Mutating an antibody Fv against a Halorubrum MarR family regulator

The target is a MarR family transcriptional regulator from Halorubrum, possibly one domain of it: MDRINKTDFKILEALADGERNIAANIALEIDANRGYINNRFSYLLSRDLVQRVGPKERSGLYQITEKGEVAVEHKQKYINDTVDNFESFVEDRLSEQTDSG

The starting Fv, numbered sequentially along its heavy (H:) and light (L:) chains: VH: QVQLQESGPGLVKPSETLSLTCTVSGGSVSSDNLLWGWIRQPPGKGLEWIGSIFANGKAYYNPSLKSRVTISVDTSKNQFSLKMNSMTAADTAVYYCARVDYSSFDSGPGGPLGPFDYWGQGTLVTVSS VL: QSALTQPPSVSGAPGQRVAISCTGSSANISNFYAVHWYQQLPRTAPKLLIYGNNKRPSGVPDRFSGSQSGTSASLVITGLQPEDEADYFCQSLGDNDDEAVFGTGTKVTVL

The predicted pose of the binder on its target:
Amino acid sequence: MDRINKTDFKILEALADGERNIAANIALEIDANRGYINNRFSYLLSRDLVQRVGPKERSGLYQITEKGEVAVEHKQKYINDTVDNFESFVEDRLSEQTDSG
Amino acid sequence: QVQLQESGPGLVKPSETLSLTCTVSGGSVSSDNLLWGWIRQPPGKGLEWIGSIFANGKAYYNPSLKSRVTISVDTSKNQFSLKMNSMTAADTAVYYCARVDYSSFDSGPGGPLGPFDYWGQGTLVTVSS
Amino acid sequence: QSALTQPPSVSGAPGQRVAISCTGSSANISNFYAVHWYQQLPRTAPKLLIYGNNKRPSGVPDRFSGSQSGTSASLVITGLQPEDEADYFCQSLGDNDDEAVFGTGTKVTVL
Repeated sequence: MDRINKTDFKILEALADGERNIAANIALEIDANRGYINNRFSYLLSRDLVQRVGPKERSGLYQITEKGEVAVEHKQKYINDTVDNFESFVEDRLSEQTDSG
Repeated sequence: QVQLQESGPGLVKPSETLSLTCTVSGGSVSSDNLLWGWIRQPPGKGLEWIGSIFANGKAYYNPSLKSRVTISVDTSKNQFSLKMNSMTAADTAVYYCARVDYSSFDSGPGGPLGPFDYWGQGTLVTVSS
Repeated sequence: QSALTQPPSVSGAPGQRVAISCTGSSANISNFYAVHWYQQLPRTAPKLLIYGNNKRPSGVPDRFSGSQSGTSASLVITGLQPEDEADYFCQSLGDNDDEAVFGTGTKVTVL
């Protein structure tokens, strides 16, 4: 799915310093319901905008991915609808940065 | 199976306060992933969202009704309630309670105030002198 | 308050295709948030029909489909059946993301 909602951007921005965090802390920080935030983390994982980190999956630690960082960096293009396909734009920028193919 | 049932008076006098209760069975009102809502429908007309509440007491209200509406949760009775002050004939409607369950839906671009997956059968409230 | 605009009625013969539009502003229907659809059979409570623009809950036939583009959403019913005669409502967020808004409603008549 190529859509990123307002809550998704708030989550990504809260993770933008690259530090790992848990969903409960993010929910508190952005003043949102924890159940809804867990739903959004499932989505963000499926789009590779965040990733699970730590030695155990159940630790509940998340970190923004490089793709997520590119999405946040270009949020204004999404909001202003200034690119034809935002997900393709983000992937193109990510490919330029990694150049691994 | 989760079921929702509205209860309260069917007739309210003008200027009085409406009190409705939604009883939840087959599930818990206090689950972290659930949002509880009130929606009304005047006879022959469309749906109007009144407000919604989480079990922790965080509530959201339709701005046009906010000054006279209070929604609350009673976890010990597994219920949530609607109070609406200063009733008028324009408030005559079928009143529904409904649920959002964030754990039942795919991770999609949906917002925090929907979708409502289970509804009560509705209760008609008539405002008449 | 903002509103989601739907045609008051649409009609079709059994087996045909009908489409229902739901039009809002960028605040209501935008790149950020999805549209949900509810079916209300006569004298019954609404029932969730489509969520997240285009997803069907379990038990909803695949002849119901949804889409969203720009500030407009659409519900399409193919293979129209007599039991599809109902009112249909879209739902999204209002001008702020802490407000839910329903569409004006569309009556589907099966001829």

Every structure and binding effect here is a computational prediction, not a measurement.

Design 1 carries H:Tyr102→Val, H:Gly108→Glu, H:Gly111→Tyr and H:Pro112→Gly, all in CDR-H3. Its interaction is predicted to lose much strength against the starting Fv, the current lead. In the lead, H:Tyr102 rests on target Gly35 and Tyr36, and H:Pro112 on Tyr36. Smaller side chains may uncover that patch, but the variant cannot be placed reliably.

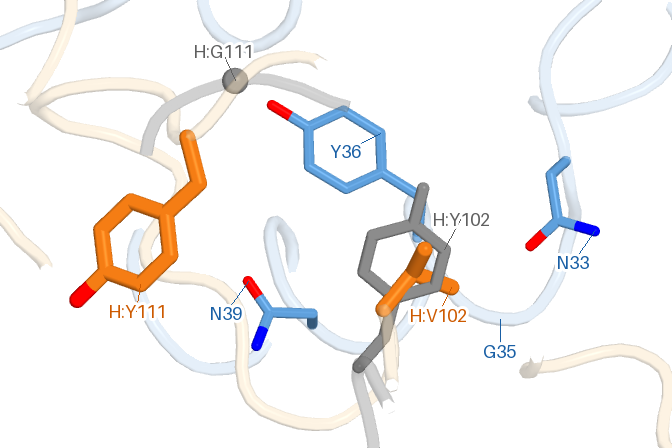
H:Tyr102→Val and H:Gly111→Tyr overlaid on the earlier pose near Gly35 and Tyr36, with old side chains gray, new ones orange and target residues blue. Throughout, dashed lines are the polar contacts of just the one model drawn; only those that persist from model to model count as bonds in the text.

Carrying H:Pro112→Gly, L:Ala34→Asp and L:Lys55→Arg, the modeled complex of design 2 appears far less stable than the current lead. Its pose is uncertain. Only the proline had a steady contact, so losing its packing on Tyr36, or its rigidity, is a plausible cause.

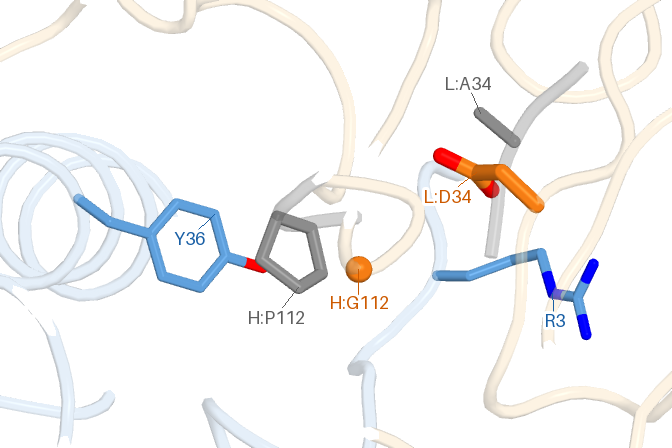
H:Pro112→Gly and L:Ala34→Asp with target Arg3 and Tyr36.

All told, design 3, with H:Phe54→Val, H:Tyr102→His and L:Asp97→Asn, is predicted to bind much more weakly. It shrinks the aromatics covering Asn33 (H:Phe54, CDR-H2) and Gly35 and Tyr36 (H:Tyr102), which may cost packing. No dependable pose emerges to confirm this.

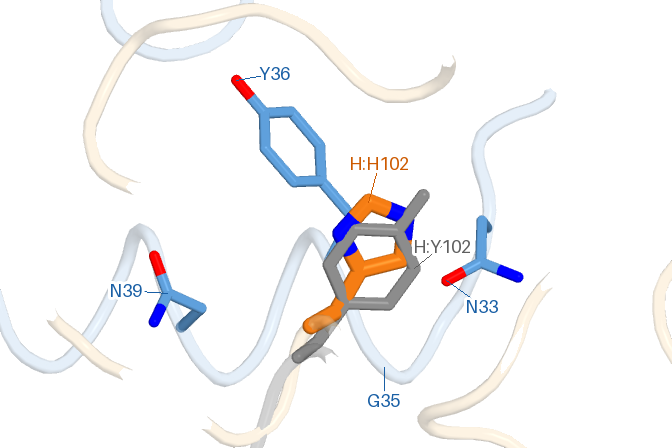
H:Tyr102→His with target Asn33, Gly35, Tyr36 and Asn39.

In design 4, it would seem that H:Ser107→Thr and L:Asp97→Ile leave predicted affinity lower. The serine lay against Tyr43, while the CDR-L3 aspartate only grazed Lys10. With the new pose unresolved, contacts cannot explain the loss.

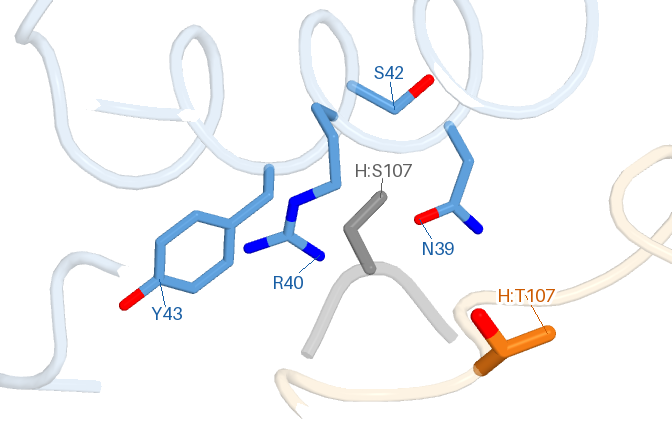
H:Ser107→Thr overlaid on the earlier pose near Asn39, Arg40, Ser42 and Tyr43.

Design 5 tests H:Pro112→Met, L:Asn31→His and L:Leu93→Glu; the binder is predicted to far outperform the current lead, and replaces it. Flexible methionine takes over the packing on Tyr36. The CDR-L1 histidine gives up a backbone hydrogen bond to Arg3 but adds a bond to the backbone of Tyr78, against which it packs. L:Glu93 makes no steady contact, and L:Asp95 gains a backbone bond to Lys6. Better fit against the two tyrosines may explain the gain, though no mutation is isolated.

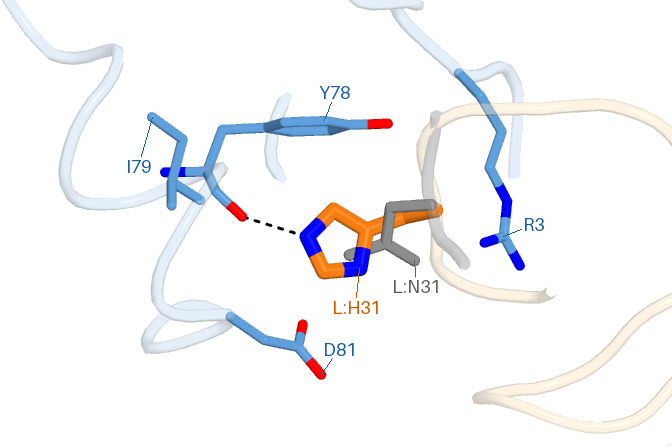
L:Asn31→His with target Arg3, Tyr78, Ile79 and Asp81.

For design 6, the modeled complex suggests that H:Ser31→Asn, H:Gly108→Leu, H:Pro109→Tyr and H:Asp117→Gln tighten binding, and all four go forward. H:Leu108 keeps glycine's backbone bond to Arg40 and adds packing on Asn39, Ser42 and Tyr43. H:Tyr109 trades proline's Arg3 contact for Asp2 and Tyr43. The other two make no steady contact. Covering this helix face seems to outweigh losses elsewhere, including the salt bridge from H:Lys58 to Asp31.

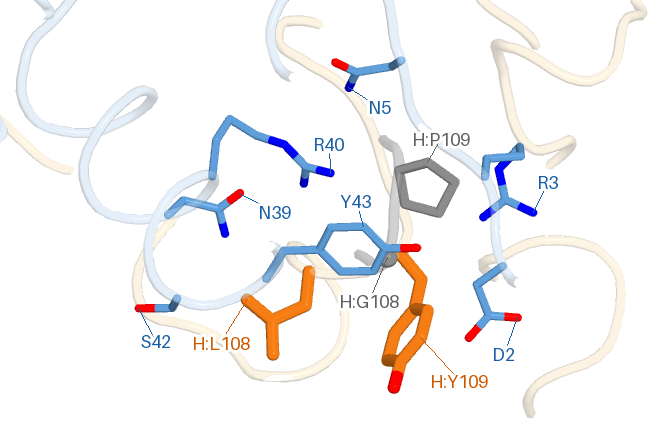
H:Gly108→Leu and H:Pro109→Tyr with target Asp2, Arg3, Asn39, Arg40, Ser42 and Tyr43.

The interaction made by design 7, with the reversions H:Leu108→Gly, H:Met112→Pro and L:His31→Asn, is predicted to be much weaker than the current lead's. Glycine only skims the helix that leucine covered. Proline, lacking an amide hydrogen, loses the backbone bond that methionine makes to Tyr36 in this lead. Asparagine regains Arg3 but drops histidine's packing on Asp81. The H:Lys58 salt bridge returns, apparently without compensating.

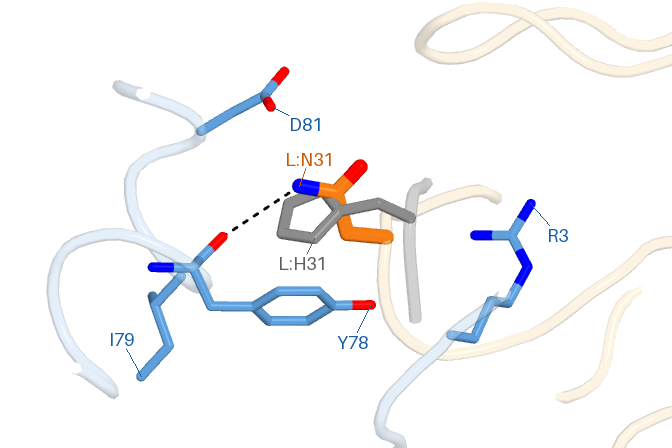
L:His31→Asn with target Arg3, Tyr78, Ile79 and Asp81.

Carrying H:Phe54→Trp and H:Leu108→Pro, design 8 forms a complex that appears far less stable in the model. Tryptophan packs on Asn33 as phenylalanine did. Proline retains only Tyr43, losing Asn39, Ser42 and the backbone bond to Arg40, and H:Met112 loses its bond to Tyr36. A distorted CDR-H3 is the likelier explanation.

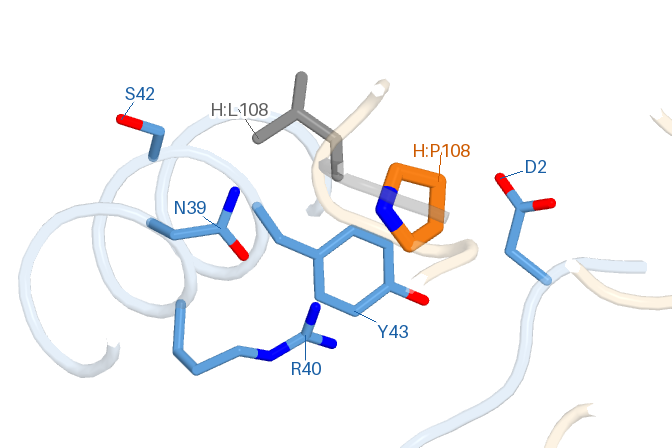
H:Leu108→Pro with target Asp2, Asn39, Arg40, Ser42 and Tyr43.

All told, design 9, combining H:Tyr109→Asn, H:Met112→Pro, L:His31→Asn and L:Ala34→Asp, is expected to bind much more weakly. L:Asp34 forms a salt bridge with Arg3, which alanine only brushed. However, H:Asn109 no longer reaches Asp2, and the reversions again forfeit the Tyr36 backbone bond and Asp81 packing. The new charge pair seems a poor exchange for these.

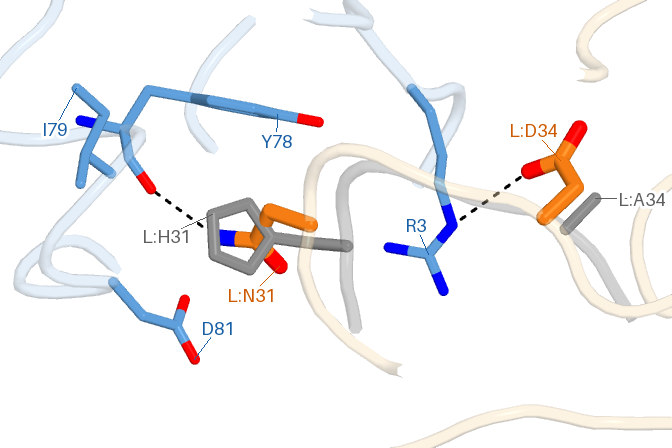
L:His31→Asn and L:Ala34→Asp with target Arg3, Tyr78, Ile79 and Asp81.

It would seem that H:Asp106→Tyr and H:Met112→Gly, in design 10, leave computed affinity much lower. H:106 makes no steady contact with either side chain. Glycine at H:112 loses both the packing and the backbone bond to Tyr36, suggesting that methionine's side chain helps seat the loop.

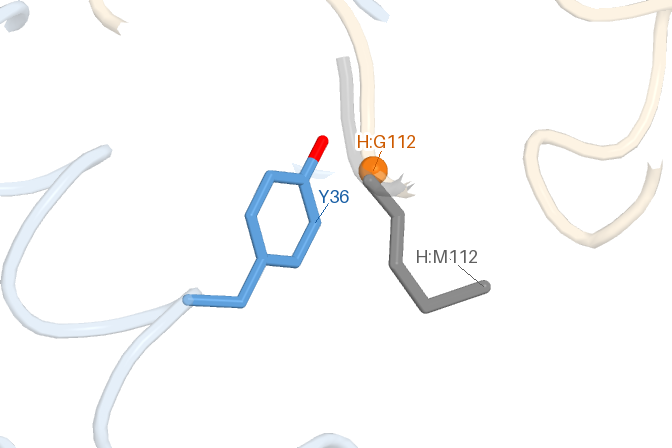
H:Met112→Gly with target Tyr36.

Design 11 tests H:Phe54→Tyr, H:Gly110→Arg, L:Ser30→Thr and L:Phe32→Tyr; the binder is predicted to fall far short of the current lead. L:Phe32 sat among Asn5, Lys6, Phe9, Tyr78 and Ile79, a partly hydrophobic pocket that may not accept a hydroxyl. Arginine at H:110 could also be repelled by nearby Arg40. Lacking a trustworthy pose, both ideas remain conjecture.

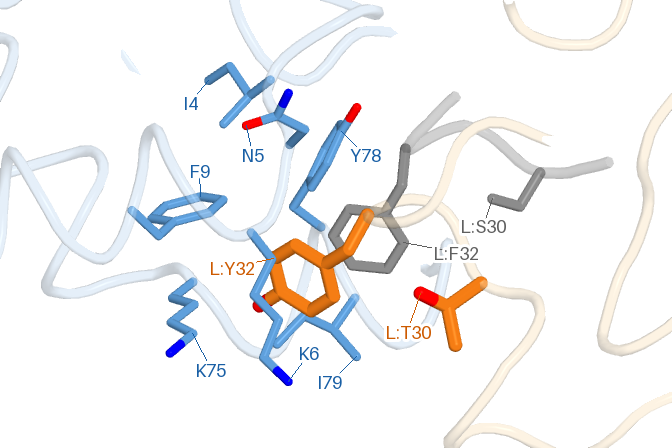
L:Phe32→Tyr and L:Ser30→Thr with target Asn5, Lys6, Phe9, Tyr78 and Ile79.

The modeled complex of design 12 suggests that L:Asn53→Val and L:Asp97→Glu tighten binding, making it the current lead. CDR-L2 position L:53 only grazes Arg3, before and after. Aspartate at L:97 bonded to Thr7, whereas the longer glutamate bonds to both Thr7 and Tyr36 and packs on the latter. That reach probably helps, as may bonds gained from L:Tyr33 and L:Asp95 to Lys6.

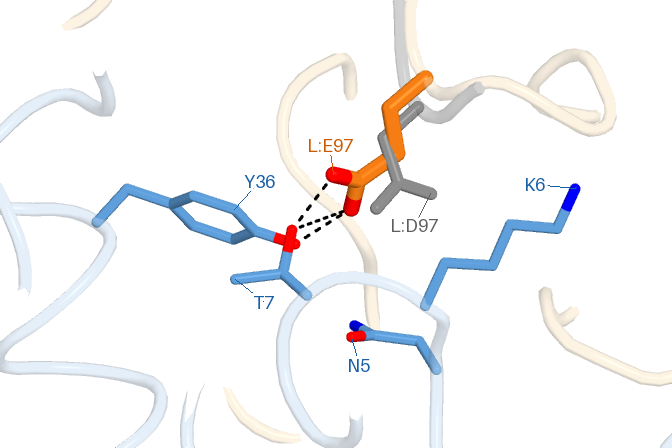
L:Asp97→Glu with target Asn5, Lys6, Thr7 and Tyr36.

The interaction made by design 13, with H:Leu108→Ile and L:Tyr33→Leu, loses predicted strength against the current lead. Isoleucine keeps Arg40 and Tyr43 but misses Asn39 and Ser42, perhaps because it branches closer to the backbone. L:Leu33 gives up tyrosine's packing on Asn5 and Lys6 and its bond to the Lys6 backbone. Neighboring L:Phe32 also slips off Asn5 and Phe9.

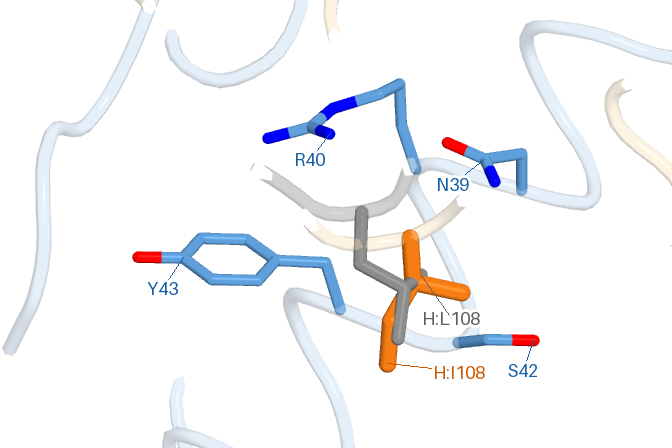
H:Leu108→Ile with target Asn39, Arg40, Ser42 and Tyr43.

Carrying H:Asp32→Glu, H:Phe54→Gly, H:Leu108→Phe and H:Tyr109→Leu, the complex of design 14 is computed to be far less stable. H:Glu32 gains a salt bridge with Arg34 and a backbone bond to Gly35, but H:Gly54 abandons Asn33. H:Phe108 takes over Asp2 and Tyr43 while losing leucine's other contacts, and H:Leu109 hardly engages the target. The order of aliphatic and aromatic residues appears to matter here.

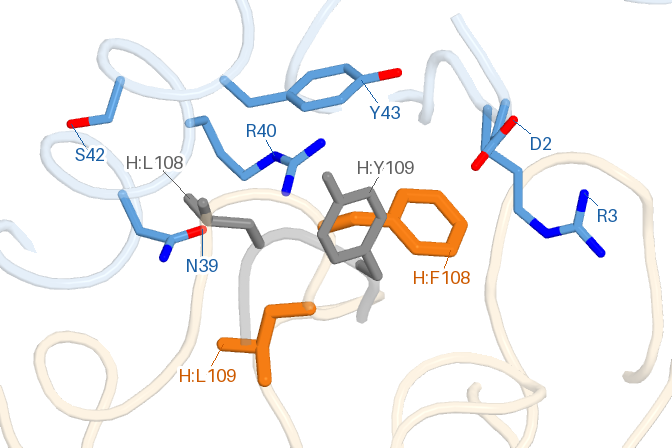
H:Leu108→Phe and H:Tyr109→Leu with target Asp2, Arg3, Asn39, Arg40, Ser42 and Tyr43.

All told, design 15, with H:Leu108→Gly, H:Met112→Pro and L:Glu97→Asp, is predicted to bind more weakly. Glycine makes backbone bonds to Asn39 and Arg40 but supplies none of leucine's packing. Proline again loses the Tyr36 backbone bond, and the shorter aspartate falls away from Tyr36 and loses its Thr7 bond. Thinner coverage of both Tyr36 and Tyr43 could account for the drop.

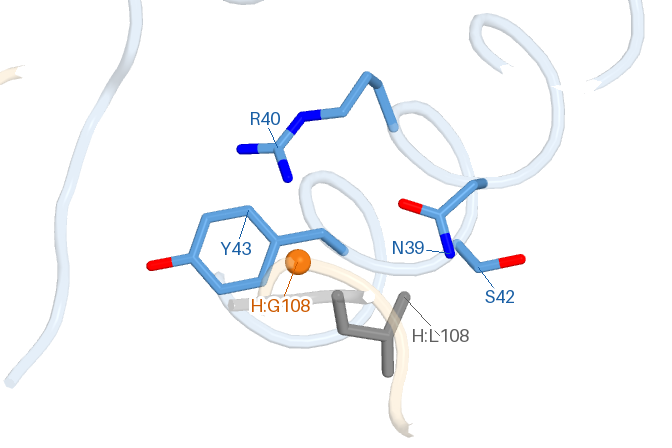
H:Leu108→Gly with target Asn39, Arg40, Ser42 and Tyr43.

In design 16, it would seem that H:Asp32→Tyr, H:Tyr102→Phe, L:Phe32→Leu and L:Tyr33→Asp leave predicted affinity much lower. H:Tyr32 picks up Gly35, while H:Phe102 stops packing on Gly35 and Asn39. L:Leu32 loses the whole phenylalanine pocket, and L:Asp33 swaps tyrosine's contacts for a salt bridge with Lys6. L:Glu97 also leaves Tyr36. The vacated pocket is probably a major cost.

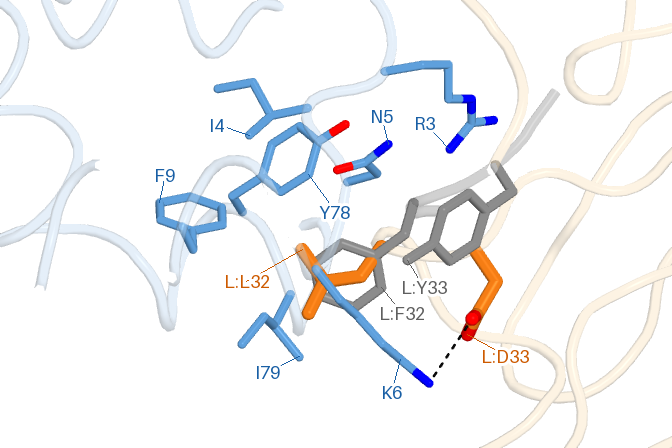
L:Phe32→Leu and L:Tyr33→Asp with target Asn5, Lys6, Phe9, Tyr78 and Ile79.

Design 12 is the best overall, carrying the mutations of designs 5, 6 and 12. Its interface is modeled with confidence, and it is predicted to bind far better than the starting Fv: VH: QVQLQESGPGLVKPSETLSLTCTVSGGSVSNDNLLWGWIRQPPGKGLEWIGSIFANGKAYYNPSLKSRVTISVDTSKNQFSLKMNSMTAADTAVYYCARVDYSSFDSLYGGMLGPFQYWGQGTLVTVSS VL: QSALTQPPSVSGAPGQRVAISCTGSSANISHFYAVHWYQQLPRTAPKLLIYGVNKRPSGVPDRFSGSQSGTSASLVITGLQPEDEADYFCQSEGDNEDEAVFGTGTKVTVL

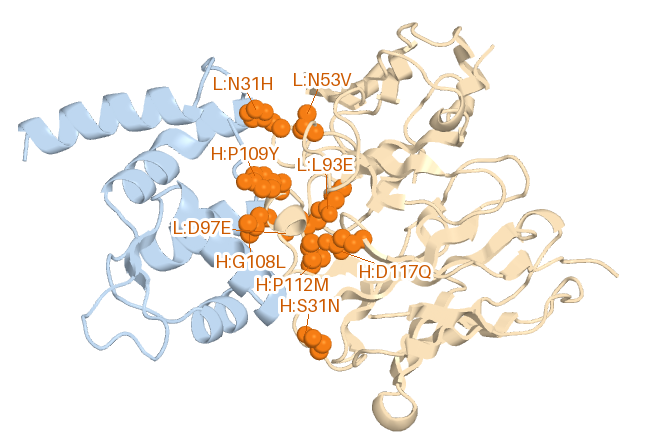
The final complex, with the target pale blue, the binder pale orange and side chains that differ from the start as orange spheres.

The predictions favor a binder that covers two target surfaces, although mutations always came in groups and individual roles are inferred. On the helix face from Gly35 to Tyr43, they favor tyrosine at H:102, leucine at H:108, tyrosine at H:109 and methionine at H:112, with backbone bonds to Tyr36, Asn39 and Arg40. Beside it, H:Phe54 covers Asn33 and H:Lys58 pairs with Asp31.

On the surface formed by the target's N-terminus, Tyr78 and Ile79, they favor rings in CDR-L1: histidine at L:31, phenylalanine in the pocket at L:32 and tyrosine at L:33. Glutamate at L:97 is long enough to link Thr7 with Tyr36. L:Asp95 and L:Asn96 engage Lys6, and L:Lys55 pairs with Asp2.

The predictions disfavor glycine or proline at H:108 and H:112, interchanging the aliphatic and aromatic residues at H:108 and H:109, and shrinking the interface aromatics. Above all, they disfavor giving up packing for a salt bridge, since new charge pairs with Arg3, Lys6 and Arg34 each came in designs predicted to bind much more weakly.